User: The target is the fibronectin type-III domain-containing protein from Macrostomum lignano.

Target sequence: MADSTNRQSAPTEALAEQLRIKELIPIGKPDSILLSWIRPSHVLPDKYIITYGAHVAKERVAGEIPGNRDTFQIINLKPNTRYFICITALKGNLHFETLVEARTRGSKGLSLFVAVKSFITSTKLVY

Starting minibinder sequence: MSREEREFEVLREAERLLIETALSQVLSLEQYEEKLRRFREIIEKLKKFSSEDAKEFLFAAEVFYRHTKQKYEREKEEARRRQ

The predicted pose of the binder on its target:
Amino acid sequence: MADSTNRQSAPTEALAEQLRIKELIPIGKPDSILLSWIRPSHVLPDKYIITYGAHVAKERVAGEIPGNRDTFQIINLKPNTRYFICITALKGNLHFETLVEARTRGSKGLSLFVAVKSFITSTKLVY
Amino acid sequence: MSREEREFEVLREAERLLIETALSQVLSLEQYEEKLRRFREIIEKLKKFSSEDAKEFLFAAEVFYRHTKQKYEREKEEARRRQ
């Protein structure tokens, strides 16, 4: 029985790399985070799964959206709070994960600001 | 109207454009061109103010403009190839 949580083999990792999104940028508002990215260059994912959490990026699911989308808004967040966010691009049994850290703005006003400098971390998992 | 009121209206306009862009579906080339024009206009308006809020909105608007332009150029190239 194949372990669906094991890391992908080397040839499969090369195929999954084609699912890499690019330039993921979070922009914080007081109660939400806006996300913008560039879709993969050579393949169209079946979908993206967006997850987030205050401690780890997969505590909650924010949404699942079609693979031709390249923006998203995570809503109902606490102000002035750091969140870890993961976007998982999926195609068949392949996936590519991109992780960023973002911070909501303090409460009140119309101000937006770019979240605290983000570190994008990519991992690959075989399902 | 006062400078503060003019700035507030520009900040509001910028916020609406940023949110609309973050929530947008796949756009036509014409819709991309209109969005880029709106971003160019709001960026020029934001540059006239020196408040910390205006600087934050300007940064966000410039990021979204660059992303929108990259997406537009990709869609334009893909449409050309489908010809």

Advisor: All structures and changes in binding discussed here are a computer model's predictions, not measurements.

User: What happens with E15K, S24T and E56R in the binder?

Advisor: Predicted affinity falls, and the variant has no reliable pose. The binder's E15 and E56 originally form salt bridges with target K29 and R105, while S24 only grazes the target. Putting positive charges opposite positive partners is a plausible cause. The starting design remains the template.

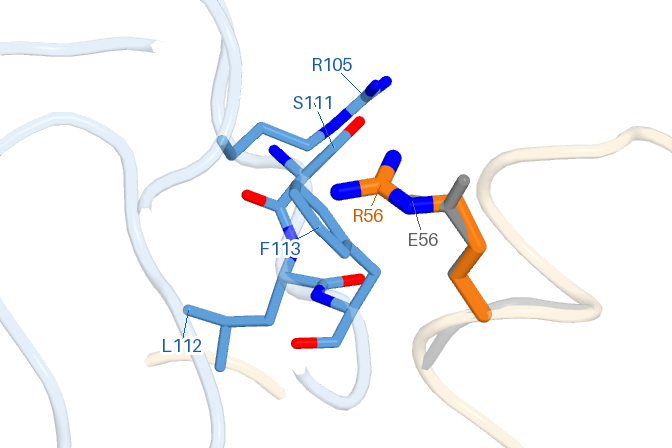
E56R overlaid on the earlier pose near target R105 and F113, with the old side chain gray, the new orange and target residues blue. Only one of the repeated predictions is pictured each time, with dashes for its possible hydrogen bonds; only those that persist from model to model count as bonds in the text.

User: What about H67Y with Q70E?

Advisor: This also lowers predicted affinity and leaves the pose uncertain. In the template, H67 on the third helix hydrogen-bonds to target E23 and S36, and Q70 rests against target I38. Tyrosine may be too large for that polar site, though the new acid could also contribute.

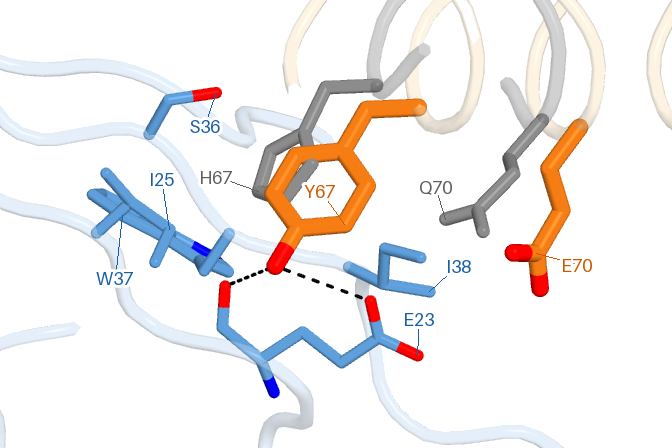
H67Y and Q70E beside target E23, S36 and I38.

User: And E56M, H67N and K71N?

Advisor: Predicted affinity rises sharply, and this variant becomes the template. N67 keeps histidine's hydrogen bonds to target S36 and the E23 backbone. N71 gives up lysine's salt bridge with target D70 but hydrogen-bonds to it, and to the backbone of W37 and R39. M56 trades the bridge to target R105 for contact with L112. Short amides seem well suited to these backbone groups, but no substitution can take the credit alone.

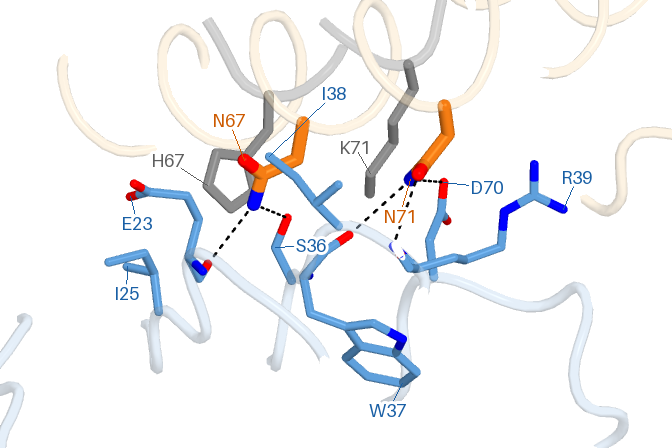
H67N and K71N among target E23, S36, W37, R39 and D70.

User: How do R12E and N67K compare with that?

Advisor: Predicted affinity holds about level, so the template stays. Position 12 only brushes target L110 either way. K67 loses the bond to the target's E23 backbone and gains a salt bridge with D70, while the pose shifts and binder E15 parts from target K29. These changes may cancel.

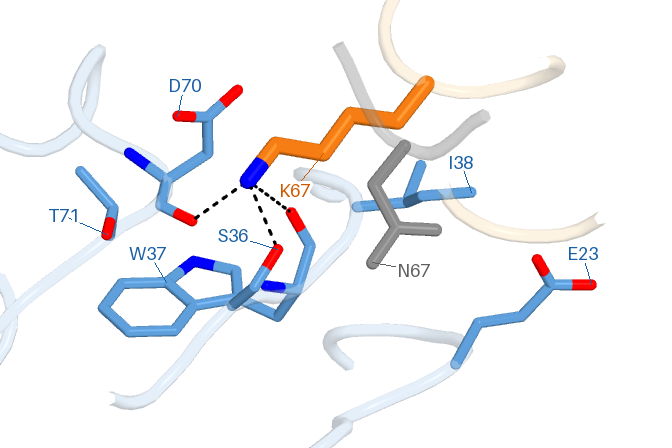
N67K near target E23, S36 and D70.

User: What do Q25D and V63F do?

Advisor: They bring predicted affinity down. D25, in a binder loop, loses most of glutamine's contact with target R69 despite its complementary charge. V63 touches target I25 and I27, whereas F63 keeps only I25 and the pose moves, suggesting a poor fit for the ring.

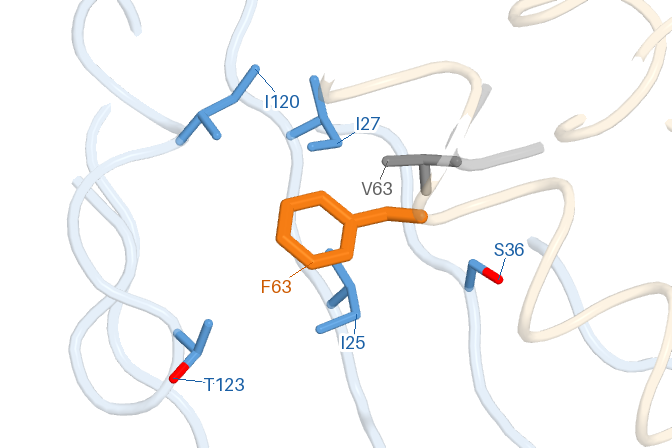
V63F beside target I25 and I27.

User: Suppose the substitutions are D53K and F64Y.

Advisor: There is a steep fall in predicted affinity. K53 replaces a hydrogen bond to target S111 with contact to L112. Y64 keeps phenylalanine's contacts with target I27, L34 and S36 but loses T71. Its hydroxyl may sit badly on this largely nonpolar patch, though either substitution could be responsible.

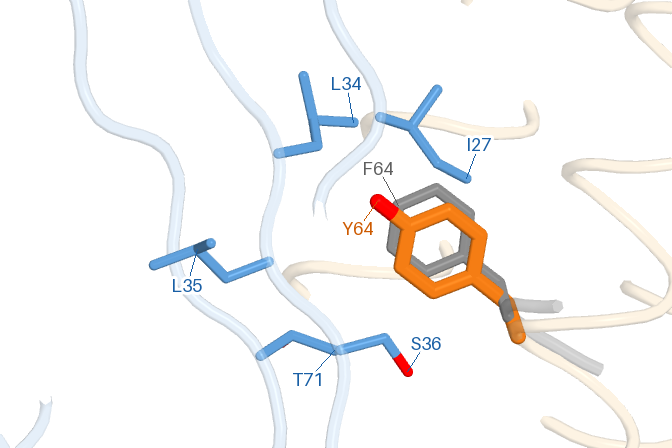
F64Y against target I27, L34, S36 and T71.

User: How about R12V, A22Y and Q25D?

Advisor: Predicted affinity drops sharply, with no dependable pose. In the template, R12 hardly reaches the target, Q25 lies against target R69, and the backbone of A22 hydrogen-bonds to target T71. That close approach may leave no room for tyrosine.

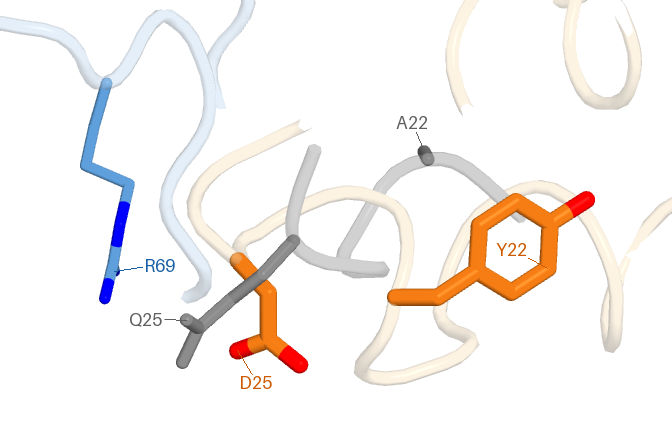
A22Y and Q25D overlaid on the earlier pose near target R69.

User: What comes of E15K, L23F and N71Q?

Advisor: A large loss of predicted affinity, and the binder cannot be placed reliably. The variant reverses the charge facing target K29, enlarges the leucine lying on target F72 and Q73, and lengthens the amide bonded to the target's backbone. Any of these could disturb the fit.

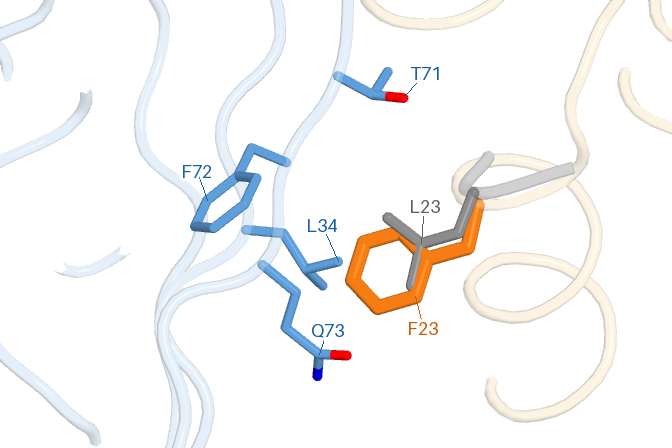
L23F overlaid on the earlier pose near target F72 and Q73.

User: And N67K paired with R74Y?

Advisor: Predicted affinity falls. K67 again exchanges the target's E23 backbone for a salt bridge with D70, shifting the pose. R74 hydrogen-bonds to target S41 and the R39 backbone, but Y74 finds no lasting partner in this arrangement, so those bonds may go uncompensated.

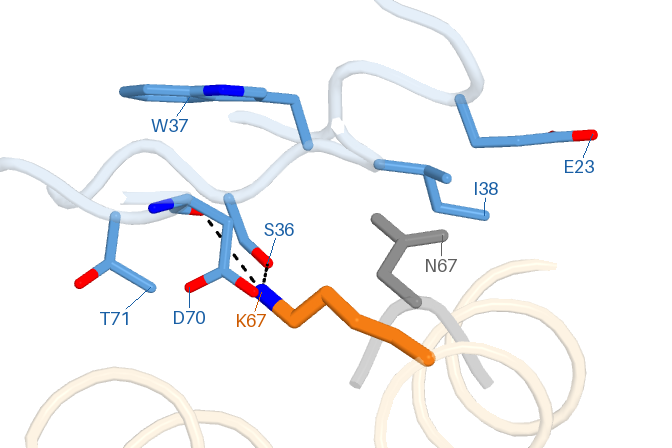
N67K among target E23, S36, I38 and D70.

User: What does Y32A do alone?

Advisor: It lowers predicted affinity. Y32, on the second helix, only skims target R39 and D70, and alanine has no steady contact. Meanwhile binder I19 loses target L34 and binder L23 loses target F72, so the tyrosine may help indirectly by holding the binder's shape.

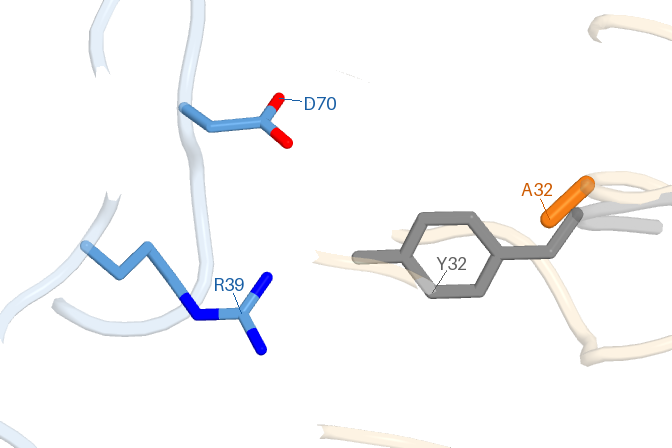
Y32A near target R39 and D70.

User: What about just E15N?

Advisor: Predicted affinity declines. The salt bridge from the first helix to target K29 disappears, and the shorter, neutral asparagine finds no replacement. This suggests that the acid is useful in itself.

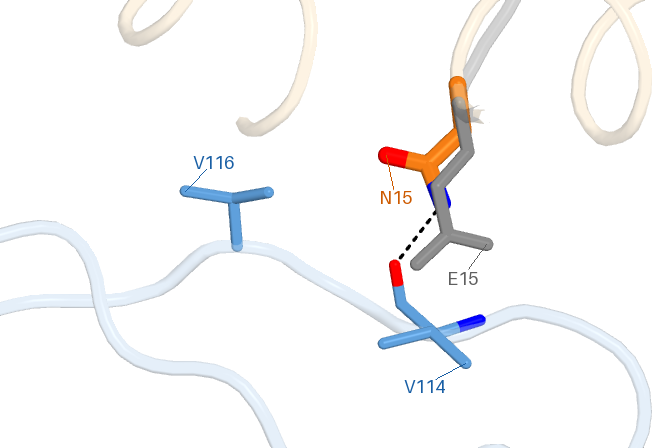
E15N with target V114 and V116, the old binder overlaid on the new pose.

User: How do L18I and I19V fare?

Advisor: Predicted affinity falls steeply. Position 18 moves from grazing target L112 to grazing L34. I19 sits against target K29 and L34, while the shorter valine only just reaches K29. Lost packing is a likely contributor, although isoleucine's branching at 18 may also matter.

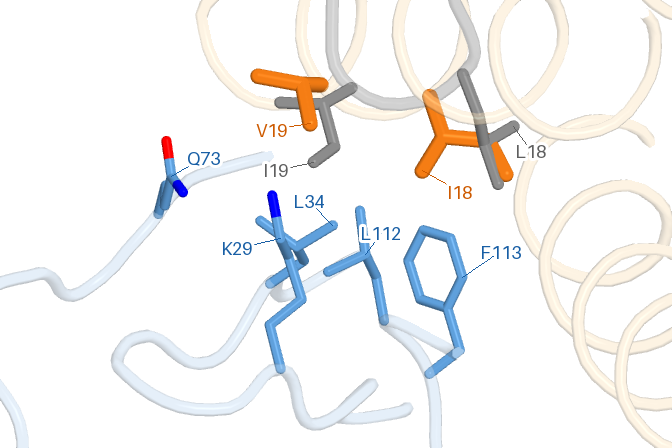
L18I and I19V near target K29, L34 and L112.

User: What if the variant has M56F, A60S and E75F?

Advisor: Down goes the predicted affinity. Position 56 switches from target L112 to F113, the polar S60 loses most of alanine's contact with target I27, and F75 cannot keep glutamate's salt bridge with target R39. The latter two look costly, but their effects are not separated.

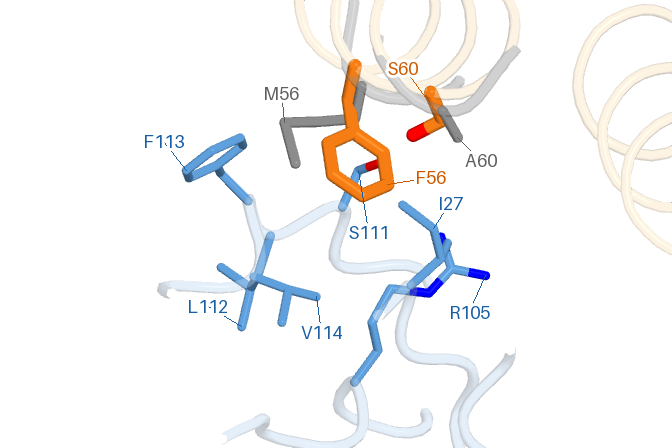
M56F and A60S near target I27, L112 and F113.

User: And F8V, E15K and F64N?

Advisor: Predicted affinity falls heavily, and no trustworthy pose emerges. The template's F8 covers target L110, and its F64 covers target I27 and L34. Shrinking both probably strips away hydrophobic contact, on top of the charge reversal opposite target K29.

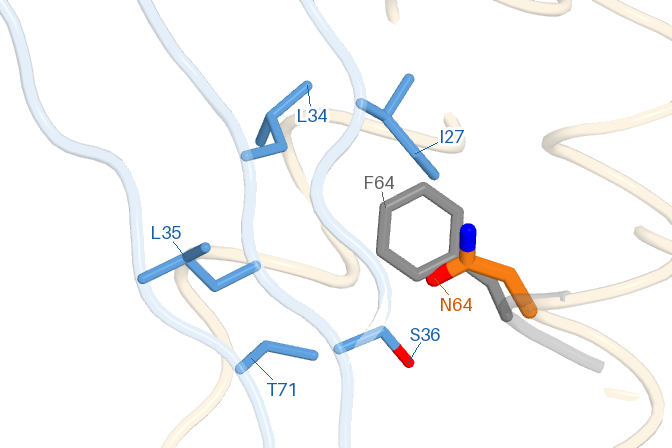
F64N overlaid on the earlier pose near target I27 and L34.

User: What is the result of R12M, I19V and N71F?

Advisor: Another large drop in predicted affinity, with the pose unresolved. R12 has little contact to lose, but valine shortens the side chain on target L34. Phenylalanine's ring also cannot reproduce N71's hydrogen bonds to target W37, R39 and D70.

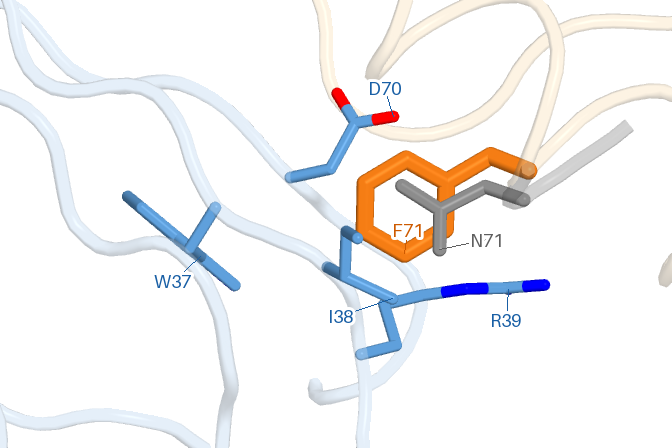
N71F overlaid on the earlier pose near target W37, R39 and D70.

User: What does V63F do by itself?

Advisor: Predicted affinity falls, so it is unfavorable even without Q25D. The ring again keeps target I25 and loses I27, and neighboring binder F64 loses target T71. A compact side chain appears to fit these isoleucines better.

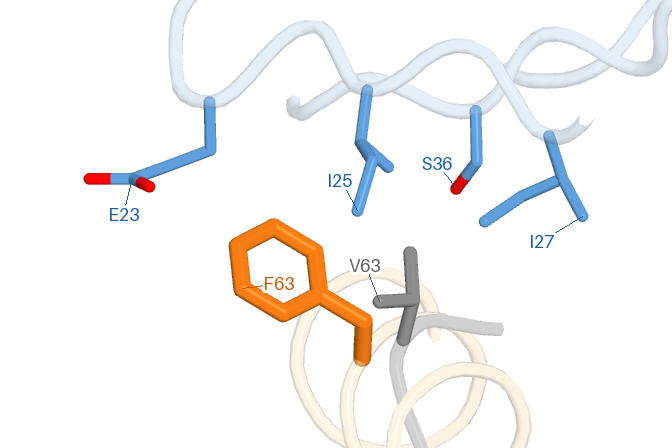
V63F near target E23, I25 and I27.

User: And F59L?

Advisor: Predicted affinity rises, making this the new template. F59 lies against target V114, which leucine scarcely reaches, and binder M56 loses target L112. The contacts do not explain the gain.

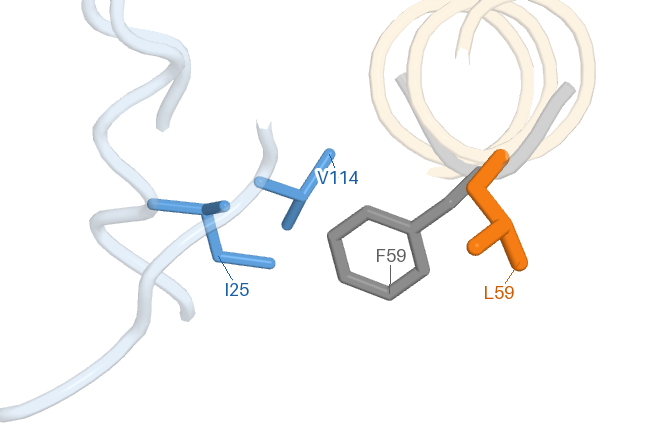
F59L near target I25 and V114.

User: What happens with E15G, L18F and L23I?

Advisor: The predicted affinity drops sharply, and the pose is indeterminate. In this template, E15 binds target K29 and S111, L18 grazes target L112, and L23 rests on target F72 and Q73. Glycine removes those polar bonds and may loosen the helix, while the other substitutions reshape its nonpolar face.

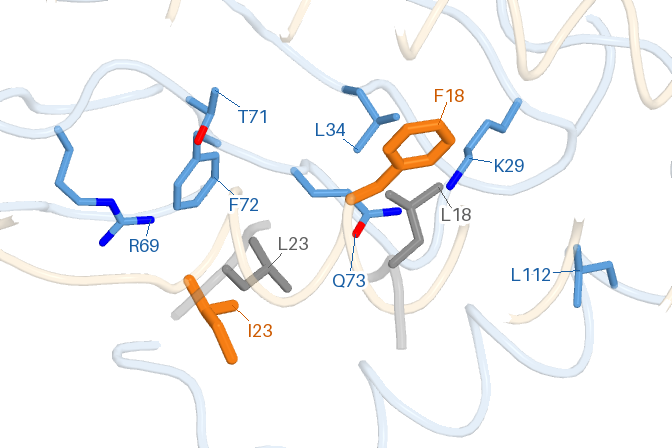
L18F and L23I near target L34, F72, Q73 and L112.

User: How about F64L with R74Y?

Advisor: Predicted affinity rises, and both are carried forward. L64 retains target I27 and L34 while releasing S36 and T71. Y74 gives up arginine's hydrogen bonds and lies against target I38 and S41, contacts it lacks alongside K67. Its value may therefore depend on the pose, and neither substitution is tested alone.

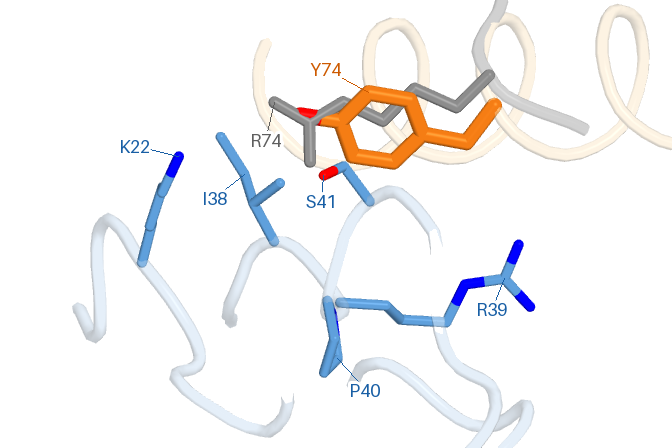
R74Y near target I38, R39 and S41.

User: Which design is best overall, and what does this target want?

Advisor: That last variant is best, with a confidently modelled interface and much higher predicted affinity than the start. It carries E56M, F59L, F64L, H67N, K71N and R74Y.

Final sequence: MSREEREFEVLREAERLLIETALSQVLSLEQYEEKLRRFREIIEKLKKFSSEDAKMFLLAAEVLYRNTKQNYEYEKEEARRRQ

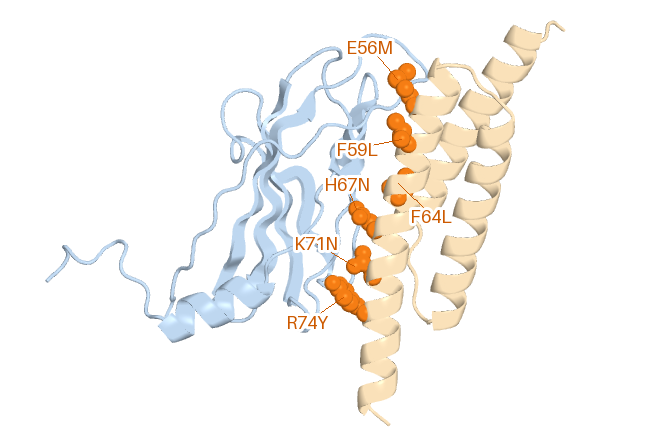
The final complex, with the target pale blue, the binder pale orange and side chains that differ from the start as orange spheres.

The predictions favor modest nonpolar side chains on the target's strands: binder A60, V63 and L64 over target I25, I27 and L34, and binder I19 and L23 around target L34, F72 and Q73. Beside these, they favor short amides at binder 67 and 71, bonding to target S36, D70 and the backbone of E23, W37 and R39, with binder Y74 against target I38.

The favored charges are an acid at binder 15, near target K29 and S111, and, less directly supported, binder R66 and E75 opposite target E23 and R39. The predictions argue against removing E15 or Y32, or placing phenylalanine at 63. More tentatively, since these come only in combinations, they disfavor aromatic rings at 22, 67 or 71, polar groups at 60 or 64, and a shorter side chain at 19.